# Side-chain changes in an antibody Fv against an HTH crp-type protein

The starting design was an antibody Fv directed at an HTH crp-type domain-containing protein from Gammaproteobacteria. Effects and structures alike came from computation, not from experiment. Residues are numbered sequentially along each chain.

Target sequence: MIALLEDVTFSAIDTRLSKVLLAEESGIITLTHQELATKLGSAREVISRHLKRFEAYGWVSLNRGTVTLLDTEALGKIADKH

Starting design: VH: QVQLQQSGAEVKKPGSSVKVSCKASGGNASKYWISWVRQAPGQGLEWMGGIIPLTGLINYAQKFQGRVTITADESTSTAYMELSSLRSEDTAVYYCAQDIIKYNYFQYWGKGTLVTVSS VL: SYVLTQPPSASGTPGQRVAISCSGSNSNIGGRKVHWYQQLPGAAPKLLIYSNNKRRSGVPDRFSGSNSGTSASLAISRLQSEDEADYYCAAGVRPNKGAVFGGGTKVTVL

This is the structural model for those sequences.
């Protein structure tokens, strides 16, 4: 119980964002930045900033209202952090 | 199951262009990234470039930059590779290969298209 | 640019074990996952092993893969005549879904 609440409460936004992105089987996420922010309990501007950083690393592509996974191995490493 | 059907063999003269097609059937075609891989006679596999049809994102191998154009028509689930300024060294079998965007390996391959460049 | 290097050939007699190495530039795979393709004479390549060590459905368990971080390896145990083929390692490279293949290894069954 407590471990689950601490996991939800204390997870870094990068880790949680990576998990949400990787959950999409196709590798194309059509959720808006606002919808992602709502899902993650964050502000749209925060999610946009993190996604732009992922794009700068070459891990995703941001265009046409979508997030396209380019490097699922890198995202997986981030998602596996506790 | 995804099946990839490629256009037929072509014979071309040096200096001309060739455009090879790759039509996908079965599966969820809009979710694929598509690559072109060639193999000269007796040689290894050489990645040429690829496209994500849904977003139009394209990447070319540096060796082919400026000579290769990769396009896709998502409404027909078809990708195209056009190679210009052909030389005899471009004689090869040209494969299309793909899988869903999440993966970075190729589970599905076309049978290949032989392009012969001779004068 | 990133290069994967394989020995040009390997051989064995039926029943033996053959291993094929795949080395990255500067002996560094760099955390990349390595995939292996089999190409029988006259055929298109076929995915054999993905993500270092996972067998594609229908691939016999005598095929195995590994990745030490500095190099990857494909092993064929209990070698059979139908294993005579070319074998290619491959990995993704950046940016934007780039890919690289090793030069290929011709396996001969003596």
């Amino acid at each position: 119980m407590i471990a689950l609440l601490e996991d939800v409460t204390f997870s870094a936004i990068d880790t949680r964002l990576s998990k949400v992105l990787l959950a999409e089987e196709s590798g194309i996420i059509t959720l808006t930045h606002q919808e992602l922010a709502t899902k993650l309990g964050s502000a749209r501007e925060v999610i946009s900033r993190h996604l732009k950083r992922f794009e700068a690393y070459g891990w995703v592509s941001l265009n046409r209202g979508t997030v396209t996974l380019l490097d699922t191995e890198a995202l997986g490493k981030i998602a596996d952090k506790h | 199951q995804v099946q990839l059907q490629q256009s037929g063999a072509e014979v071309k003269k040096p200096g001309s262009s060739v455009k090879v097609s790759c039509k996908a059937s079965g599966g969820n075609a809009s979710k694929y990234w598509i690559s072109w891989v060639r193999q000269a006679p007796g040689q290894g596999l050489e990645w040429m470039g690829g496209i994500i049809p849904l977003t139009g994102l394209i990447n070319y191998a540096q060796k082919f930059q400026g000579r290769v154009t990769i396009t896709a028509d998502e409404s027909t689930s078809t990708a195209y590779m056009e190679l210009s300024s052909l030389r005899s060294e471009d004689t090869a079998v040209y494969y299309c290969a793909q899988d869903i965007i999440k993966y970075n390996y190729f589970q599905y391959w076309g049978k290949g298209t032989l392009v012969t460049v001779s004068s | 640019s990133y290069v994967l290097t394989q020995p040009p050939s390997a051989s064995g007699t039926p029943g033996q074990r053959v291993a094929i190495s795949c080395s990255g530039s500067n002996s560094n795979i760099g955390g990349r996952k390595v995939h292996w393709y089999q190409q029988l004479p006259g055929a298109a390549p076929k995915l054999l092993i993905y993500s270092n060590n996972k067998r594609r459905s229908g691939v016999p368990d005598r095929f195995s893969g590994s990745n030490s971080g500095t190099s990857a390896s494909l092993a064929i145990s209990r070698l059979q005549s139908e294993d005579e083929a070319d074998y290619y390692c491959a990995a993704g490279v950046r940016p934007n879904k780039g890919a690289v293949f090793g030069g290929g290894t011709k396996v001969t069954v003596l």

The Fv sat across the target's short strands and adjoining loops. In CDR-H2, heavy-chain Ile52 rested on the target's Thr68, and the backbone of heavy-chain Leu54 hydrogen-bonded to target Arg64. In CDR-H3, heavy-chain Ile101 lay against target Ile28, while heavy-chain Lys102 lay along target Glu25, bonded to the backbone of Leu22 and used its own backbone to bond to Thr72. Light-chain Lys97 leaned on target Leu70.

Each mutant was made from, and compared with, the working design, meaning the best one up to that point.

## Heavy-chain threonine 55 to lysine and glycine 56 to leucine

This pair was predicted to weaken binding. Thr55 had grazed the target's Asn63, Arg64 and Thr66, while Gly56 had no stable contact. The mutant could not be placed reliably. A positive charge near Arg64 or the loss of glycine's flexibility might have been responsible.

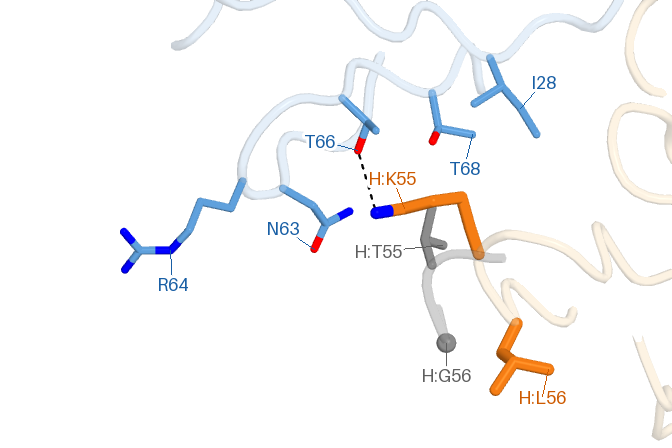
Heavy-chain Lys55 and Leu56 replace threonine and glycine near target Asn63, Arg64 and Thr66, with old side chains gray, new ones orange and target residues blue. Here and below, any dashes link polar atoms that lie close in one sampled model; the text goes by what most predictions agree on, which may be fewer bonds.

## Heavy-chain leucine 54 to asparagine, light-chain arginine 94 to lysine

Predicted binding weakened here too. Leu54 had bonded to target Arg64 through its backbone, and Arg94 had brushed target Asp71. The mutant had no dependable pose, so its contacts could not reveal which change mattered.

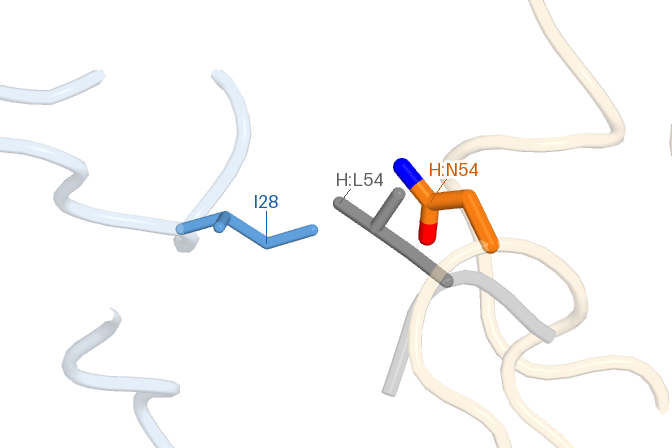
Heavy-chain Asn54 replaces leucine near target Ile28, overlaid on the earlier design's pose.

## Heavy-chain threonine 55 to asparagine and aspartate 99 to asparagine, light-chain glycine 31 to methionine

These changes were predicted to strengthen binding, and the mutant became the working design. Where threonine had only grazed the surface, Asn55 bonded through its backbone to the target's Asn63 and Arg64 and through its side chain to Thr68. A short amide that both donates and accepts hydrogen bonds plausibly suited this polar patch, although the credit belonged to the group. Position 99 stayed out of contact, and Met31 only skimmed target Glu73 and Lys77.

Elsewhere, heavy-chain Asn104 gained a bond to target Thr72, and light-chain Arg94 and Pro95 settled against target Asp71 and Leu70 respectively. The starting contacts of heavy-chain Leu54 and light-chain Lys97 disappeared.

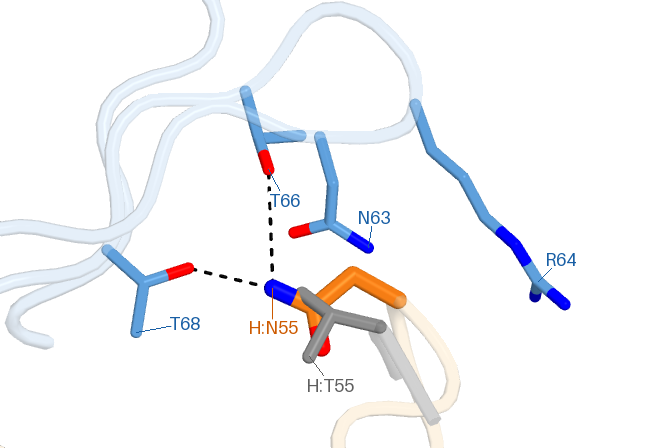
Heavy-chain Asn55 replaces threonine beside target Asn63, Arg64, Thr66 and Thr68.

## Heavy-chain leucine 54 to tyrosine, lysine 102 to glutamate and asparagine 104 to histidine

A large weakening of binding was predicted, with no trustworthy pose. All three original residues had touched the target: Leu54 at Ile28, Lys102 at Leu22, Glu25 and Thr72, and Asn104 at Thr72. The charge reversal was a likely contributor, since glutamate cannot donate a hydrogen bond to a backbone carbonyl and would face the acidic Glu25.

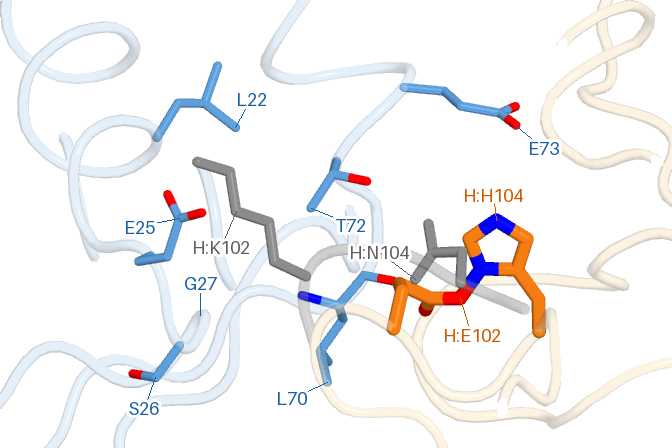
Heavy-chain Glu102 and His104 replace lysine and asparagine near target Leu22, Glu25 and Thr72, overlaid on the earlier design's pose.

## Heavy-chain lysine 102 to arginine and tyrosine 103 to methionine, light-chain arginine 94 to leucine

The mutant was predicted to bind more weakly. Arg102 preserved the contacts with target Leu22 and Glu25 and reached Ser26 and Gly27, but lost the bond to Thr72. Met103 gave up tyrosine's light touch on target Glu25. Leu94 still lay against target Asp71 but could not form arginine's salt bridge, a plausible cost. Light-chain Lys33 also came away from target Glu73.

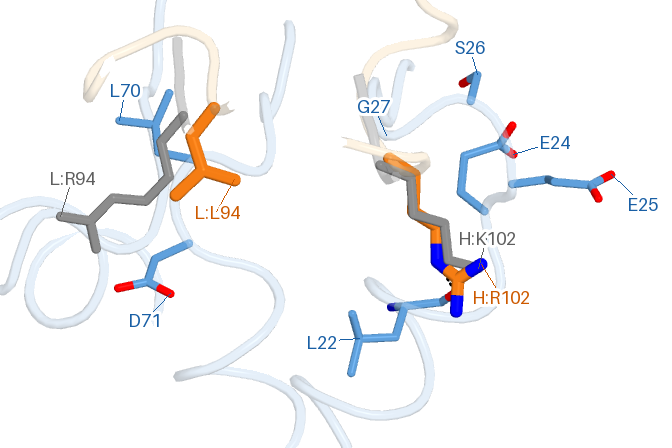
Heavy-chain Arg102 and light-chain Leu94 replace lysine and arginine near target Leu22, Glu25 and Asp71.

## Heavy-chain tryptophan 33 to arginine, asparagine 55 to isoleucine and isoleucine 100 to tyrosine

Together these were predicted to weaken binding greatly, and the mutant's position was uncertain. Trp33 had made no lasting contact, whereas Ile100 had rested on target Ser26. Isoleucine at 55 could not reproduce the amide's bond to target Thr68, which may explain part of the loss.

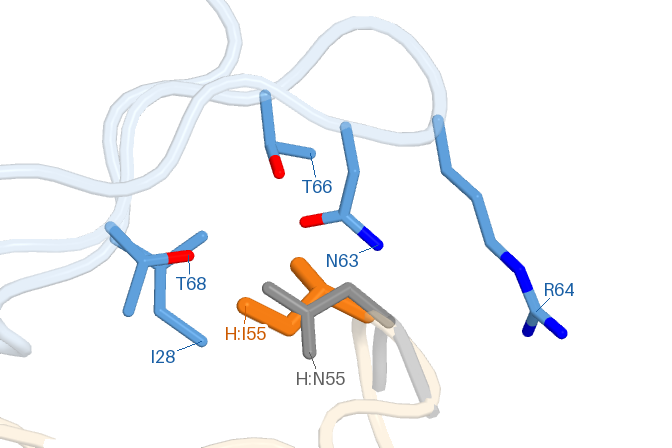
Heavy-chain Ile55 replaces asparagine near target Asn63, Arg64 and Thr68, overlaid on the earlier design's pose.

## Heavy-chain isoleucine 52 to valine

Predicted binding was essentially unchanged, and isoleucine was kept. It had by now only glancing contact with target Ile28 and Thr68, while valine nestled against Ile28. Heavy-chain Leu57 and Ile101 gained packing, but heavy-chain Asn104 and light-chain Lys33 lost their hold on target Thr72 and Glu73. The gains and losses apparently balanced.

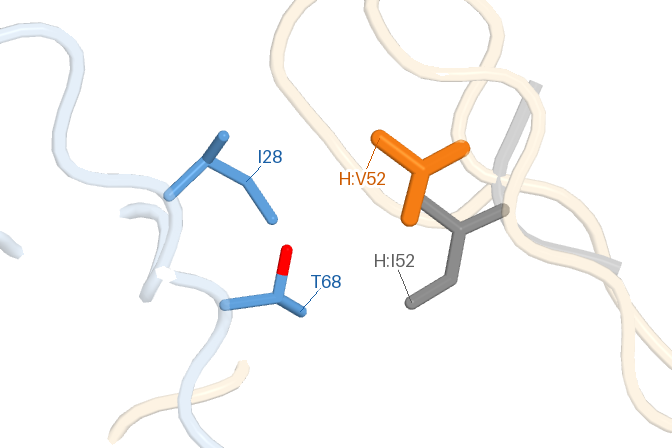
Heavy-chain Val52 replaces isoleucine beside target Ile28 and Thr68.

## Heavy-chain asparagine 55 to threonine and isoleucine 100 to aspartate, light-chain methionine 31 to glycine

This combination was predicted to weaken binding. Thr55 kept the backbone bond to target Asn63 but not the bonds to Arg64 and Thr68. Asp100 lost isoleucine's contact with target Ser26, and Gly31 merely brushed target Glu73. Extra packing by heavy-chain Ile101 and Lys102 seemingly failed to offset these losses and others at target Thr72 and Glu73.

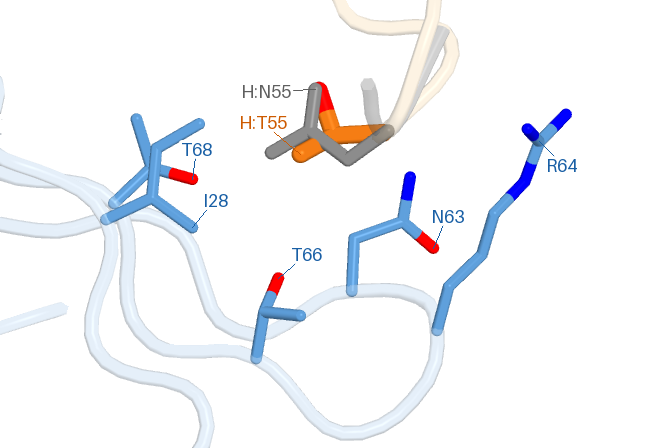
Heavy-chain Thr55 replaces asparagine beside target Asn63, Arg64 and Thr68.

## Light-chain asparagine 96 to aspartate

This single change was predicted to strengthen binding and was carried forward. Both residues lay against target Leu70, so the benefit was probably indirect. Light-chain Arg94 traded its packing on target Asp71 for a bond to the backbone of Leu70, and heavy-chain Asn55 closed onto target Thr66, although bonds to Thr72 and Glu73 were lost elsewhere. The new carboxylate may have helped orient the nearby arginine.

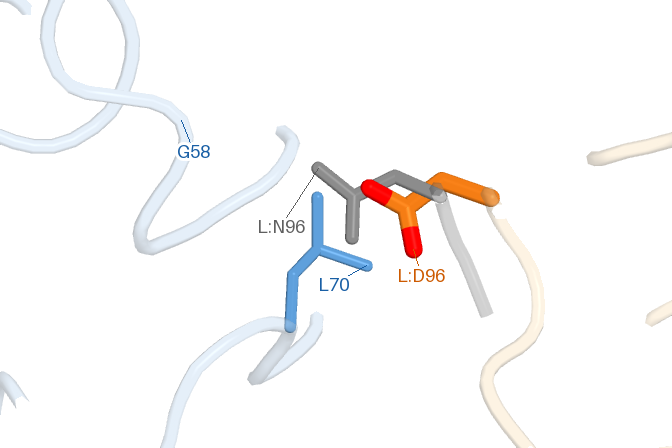
Light-chain Asp96 replaces asparagine near target Gly58 and Leu70.

## Heavy-chain alanine 29 to serine and asparagine 104 to glutamate, light-chain arginine 32 to histidine

Binding was again predicted to strengthen, and all three changes entered the working design. None of the old residues had a persistent contact, and of the new ones only Glu104 came within grazing distance, at target Thr72. The contacts did not explain the gain.

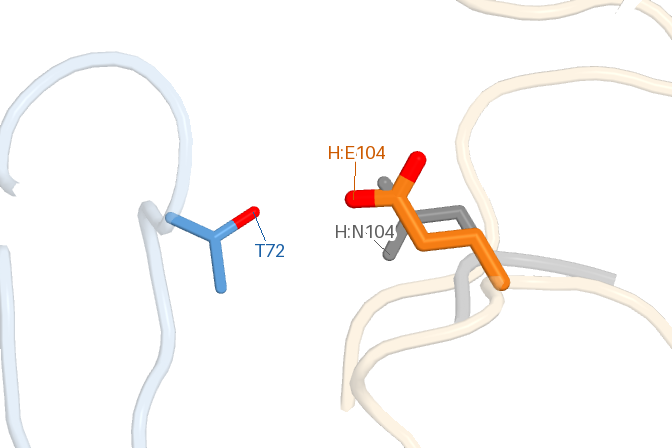
Heavy-chain Glu104 replaces asparagine near target Thr72.

## Heavy-chain asparagine 55 to glutamine

One extra methylene was predicted to weaken binding sharply. Asparagine had bonded to the target's Thr66 and Thr68 and packed against Thr66. Glutamine kept the backbone bond to Asn63, but its side chain lay on that residue and bonded to Ser61 instead. Heavy-chain Ile52 also lost its packing on target Ile28. Because the amide group was the same, reach seemed to be what mattered.

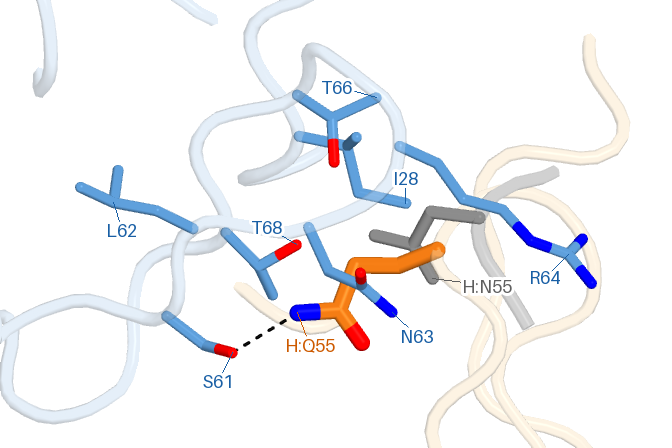
Heavy-chain Gln55 replaces asparagine among target Ser61, Asn63, Thr66 and Thr68.

## Heavy-chain tryptophan 33 to phenylalanine and glutamine 107 to glutamate

The pair was predicted to strengthen binding and was adopted. Neither position held a steady contact before or after, but heavy-chain Ile101 gained packing on target Thr68. A smaller ring at 33 might have let CDR-H3 settle differently, though the two changes were not separated.

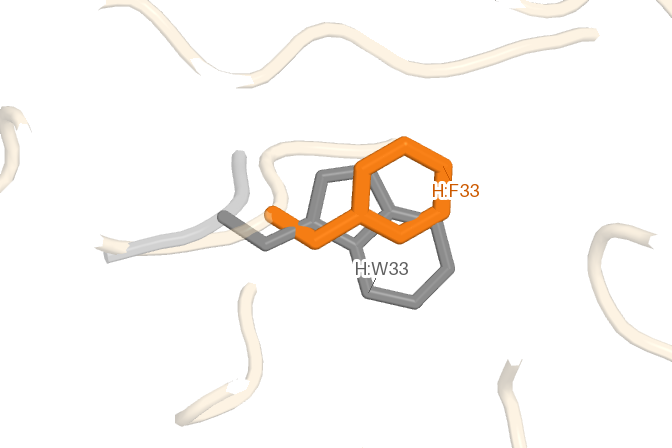
Heavy-chain Phe33 replaces tryptophan, with no target residue close enough to be drawn.

## Heavy-chain tyrosine 103 to arginine

Predicted binding stayed about the same, and tyrosine remained. Its hydrogen bond to target Glu25 vanished, and arginine found no stable partner despite its complementary charge. New packing of heavy-chain Ile101 on target Gly27 and light-chain Arg94 on target Asp71 may have compensated.

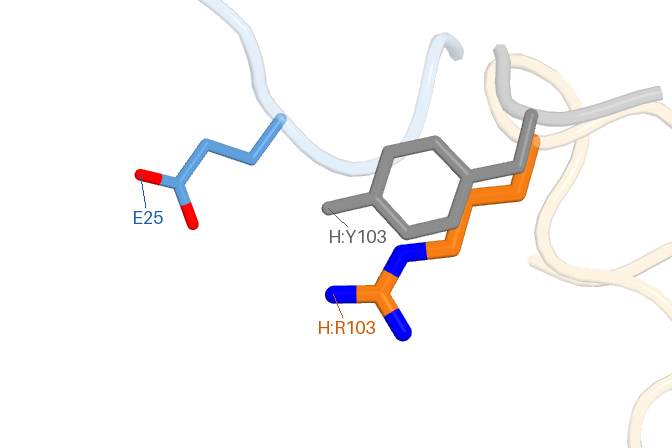
Heavy-chain Arg103 replaces tyrosine near target Glu25.

## Heavy-chain glycine 56 to serine and leucine 57 to asparagine, light-chain arginine 94 to tyrosine

Much weaker binding was predicted, and no pose could be assigned with confidence. Gly56 and Leu57 had only skirted the region around target Asn63. Arg94, however, had packed against target Leu70 and bonded to the backbones of Gly58 and Leu70. Tyrosine lacks the guanidinium group's several donors and probably could not span both, although the heavy-chain changes may also have contributed.

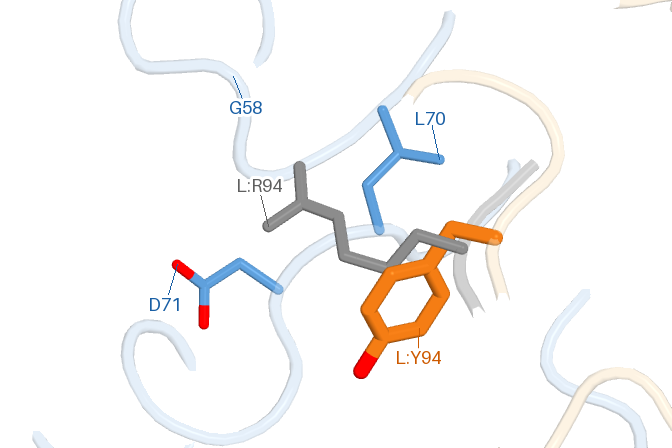
Light-chain Tyr94 replaces arginine near target Gly58, Leu70 and Asp71, overlaid on the earlier design's pose.

## Heavy-chain isoleucine 100 to tyrosine and glutamate 104 to asparagine, light-chain aspartate 96 to asparagine

These changes were predicted to weaken binding substantially. Tyr100 extended isoleucine's contact with target Ser26 to Glu25, Asn104 bonded to target Glu73 where glutamate had grazed Leu70 and Thr72, and Asn96 stayed on target Leu70. Further contacts appeared elsewhere, but heavy-chain Asn55 lost its bonds to target Asn63 and Thr66, and heavy-chain Ile101 left target Thr68. New peripheral contacts apparently could not replace the hold on the strands.

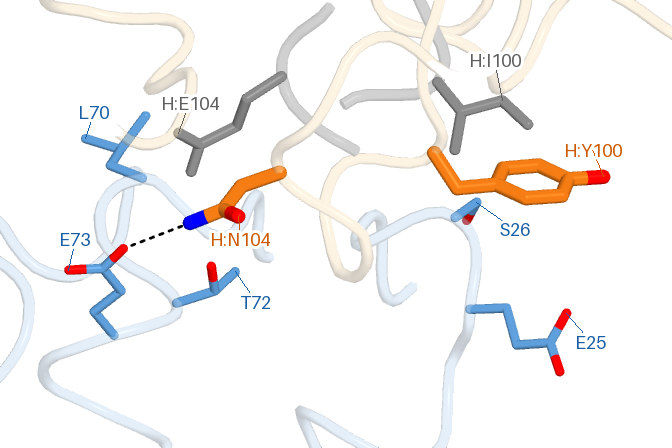
Heavy-chain Tyr100 and Asn104 replace isoleucine and glutamate near target Glu25, Ser26 and Glu73.

## Heavy-chain isoleucine 52 to valine and asparagine 55 to threonine, light-chain aspartate 96 to asparagine

Predicted binding became far weaker. Val52 only brushed target Ile28, and Thr55 retained just the backbone bond to target Asn63. Asn96 still touched target Leu70, but light-chain Arg94 lost its bond to that residue's backbone, mirroring the earlier gain with aspartate. Heavy-chain Tyr103 released target Glu25, while heavy-chain Lys102 and Glu104 gained bonds to target Ser26 and Thr72. Since valine alone had been neutral earlier, the changes at 55 and 96 were the likelier causes.

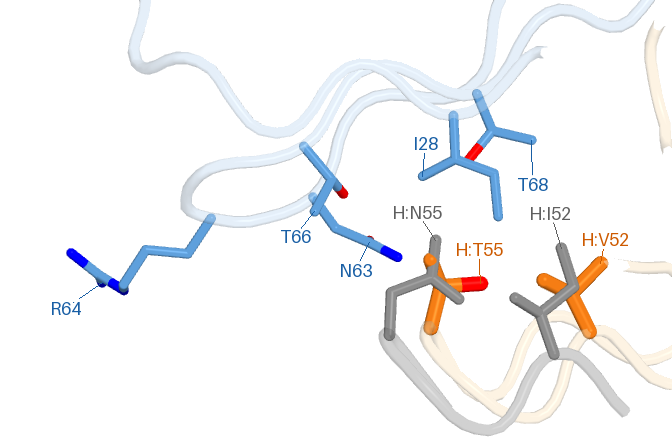
Heavy-chain Val52 and Thr55 replace isoleucine and asparagine near target Ile28, Asn63 and Thr68.

## The final design and the target's preferences

The best design was the one that took up heavy-chain Phe33 and Glu107. It also carried heavy-chain Ser29, Asn55, Asn99 and Glu104, and light-chain Met31, His32 and Asp96. It was predicted to bind far more strongly than the start, with a confidently modelled interface.

Final design: VH: QVQLQQSGAEVKKPGSSVKVSCKASGGNSSKYFISWVRQAPGQGLEWMGGIIPLNGLINYAQKFQGRVTITADESTSTAYMELSSLRSEDTAVYYCAQNIIKYEYFEYWGKGTLVTVSS VL: SYVLTQPPSASGTPGQRVAISCSGSNSNIGMHKVHWYQQLPGAAPKLLIYSNNKRRSGVPDRFSGSNSGTSASLAISRLQSEDEADYYCAAGVRPDKGAVFGGGTKVTVL

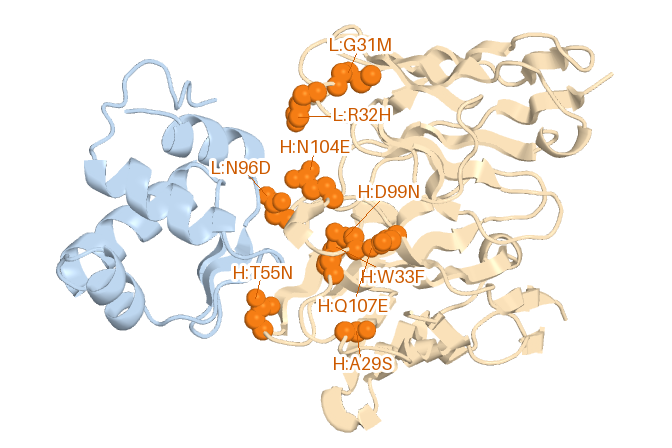
The final complex is shown with the target pale blue, the binder pale orange and side chains that differ from the start as orange spheres.

The predictions favored a binder that held three patches. At the target's Asn63, Arg64, Thr66 and Thr68, they favored the short amide of heavy-chain Asn55, the clearest preference seen. Along the target's Leu22 to Ile28, they favored aliphatic packing from heavy-chain Leu54, Ile100 and Ile101, with the positive, hydrogen-bond-donating Lys102 beside Glu25. At target Gly58 and Leu70, they favored light-chain Arg94 bonding to the backbone, with Pro95 and the acidic Asp96 against the leucine. Heavy-chain positions 52 and 103 tolerated valine and arginine respectively.

The predictions argued most directly against lengthening heavy-chain Asn55 to glutamine. On the less certain evidence of combined changes, they also disfavored other replacements there, an acid at heavy-chain 102, tyrosine or aspartate at heavy-chain 100, replacing heavy-chain Gly56, and giving up light-chain Arg94.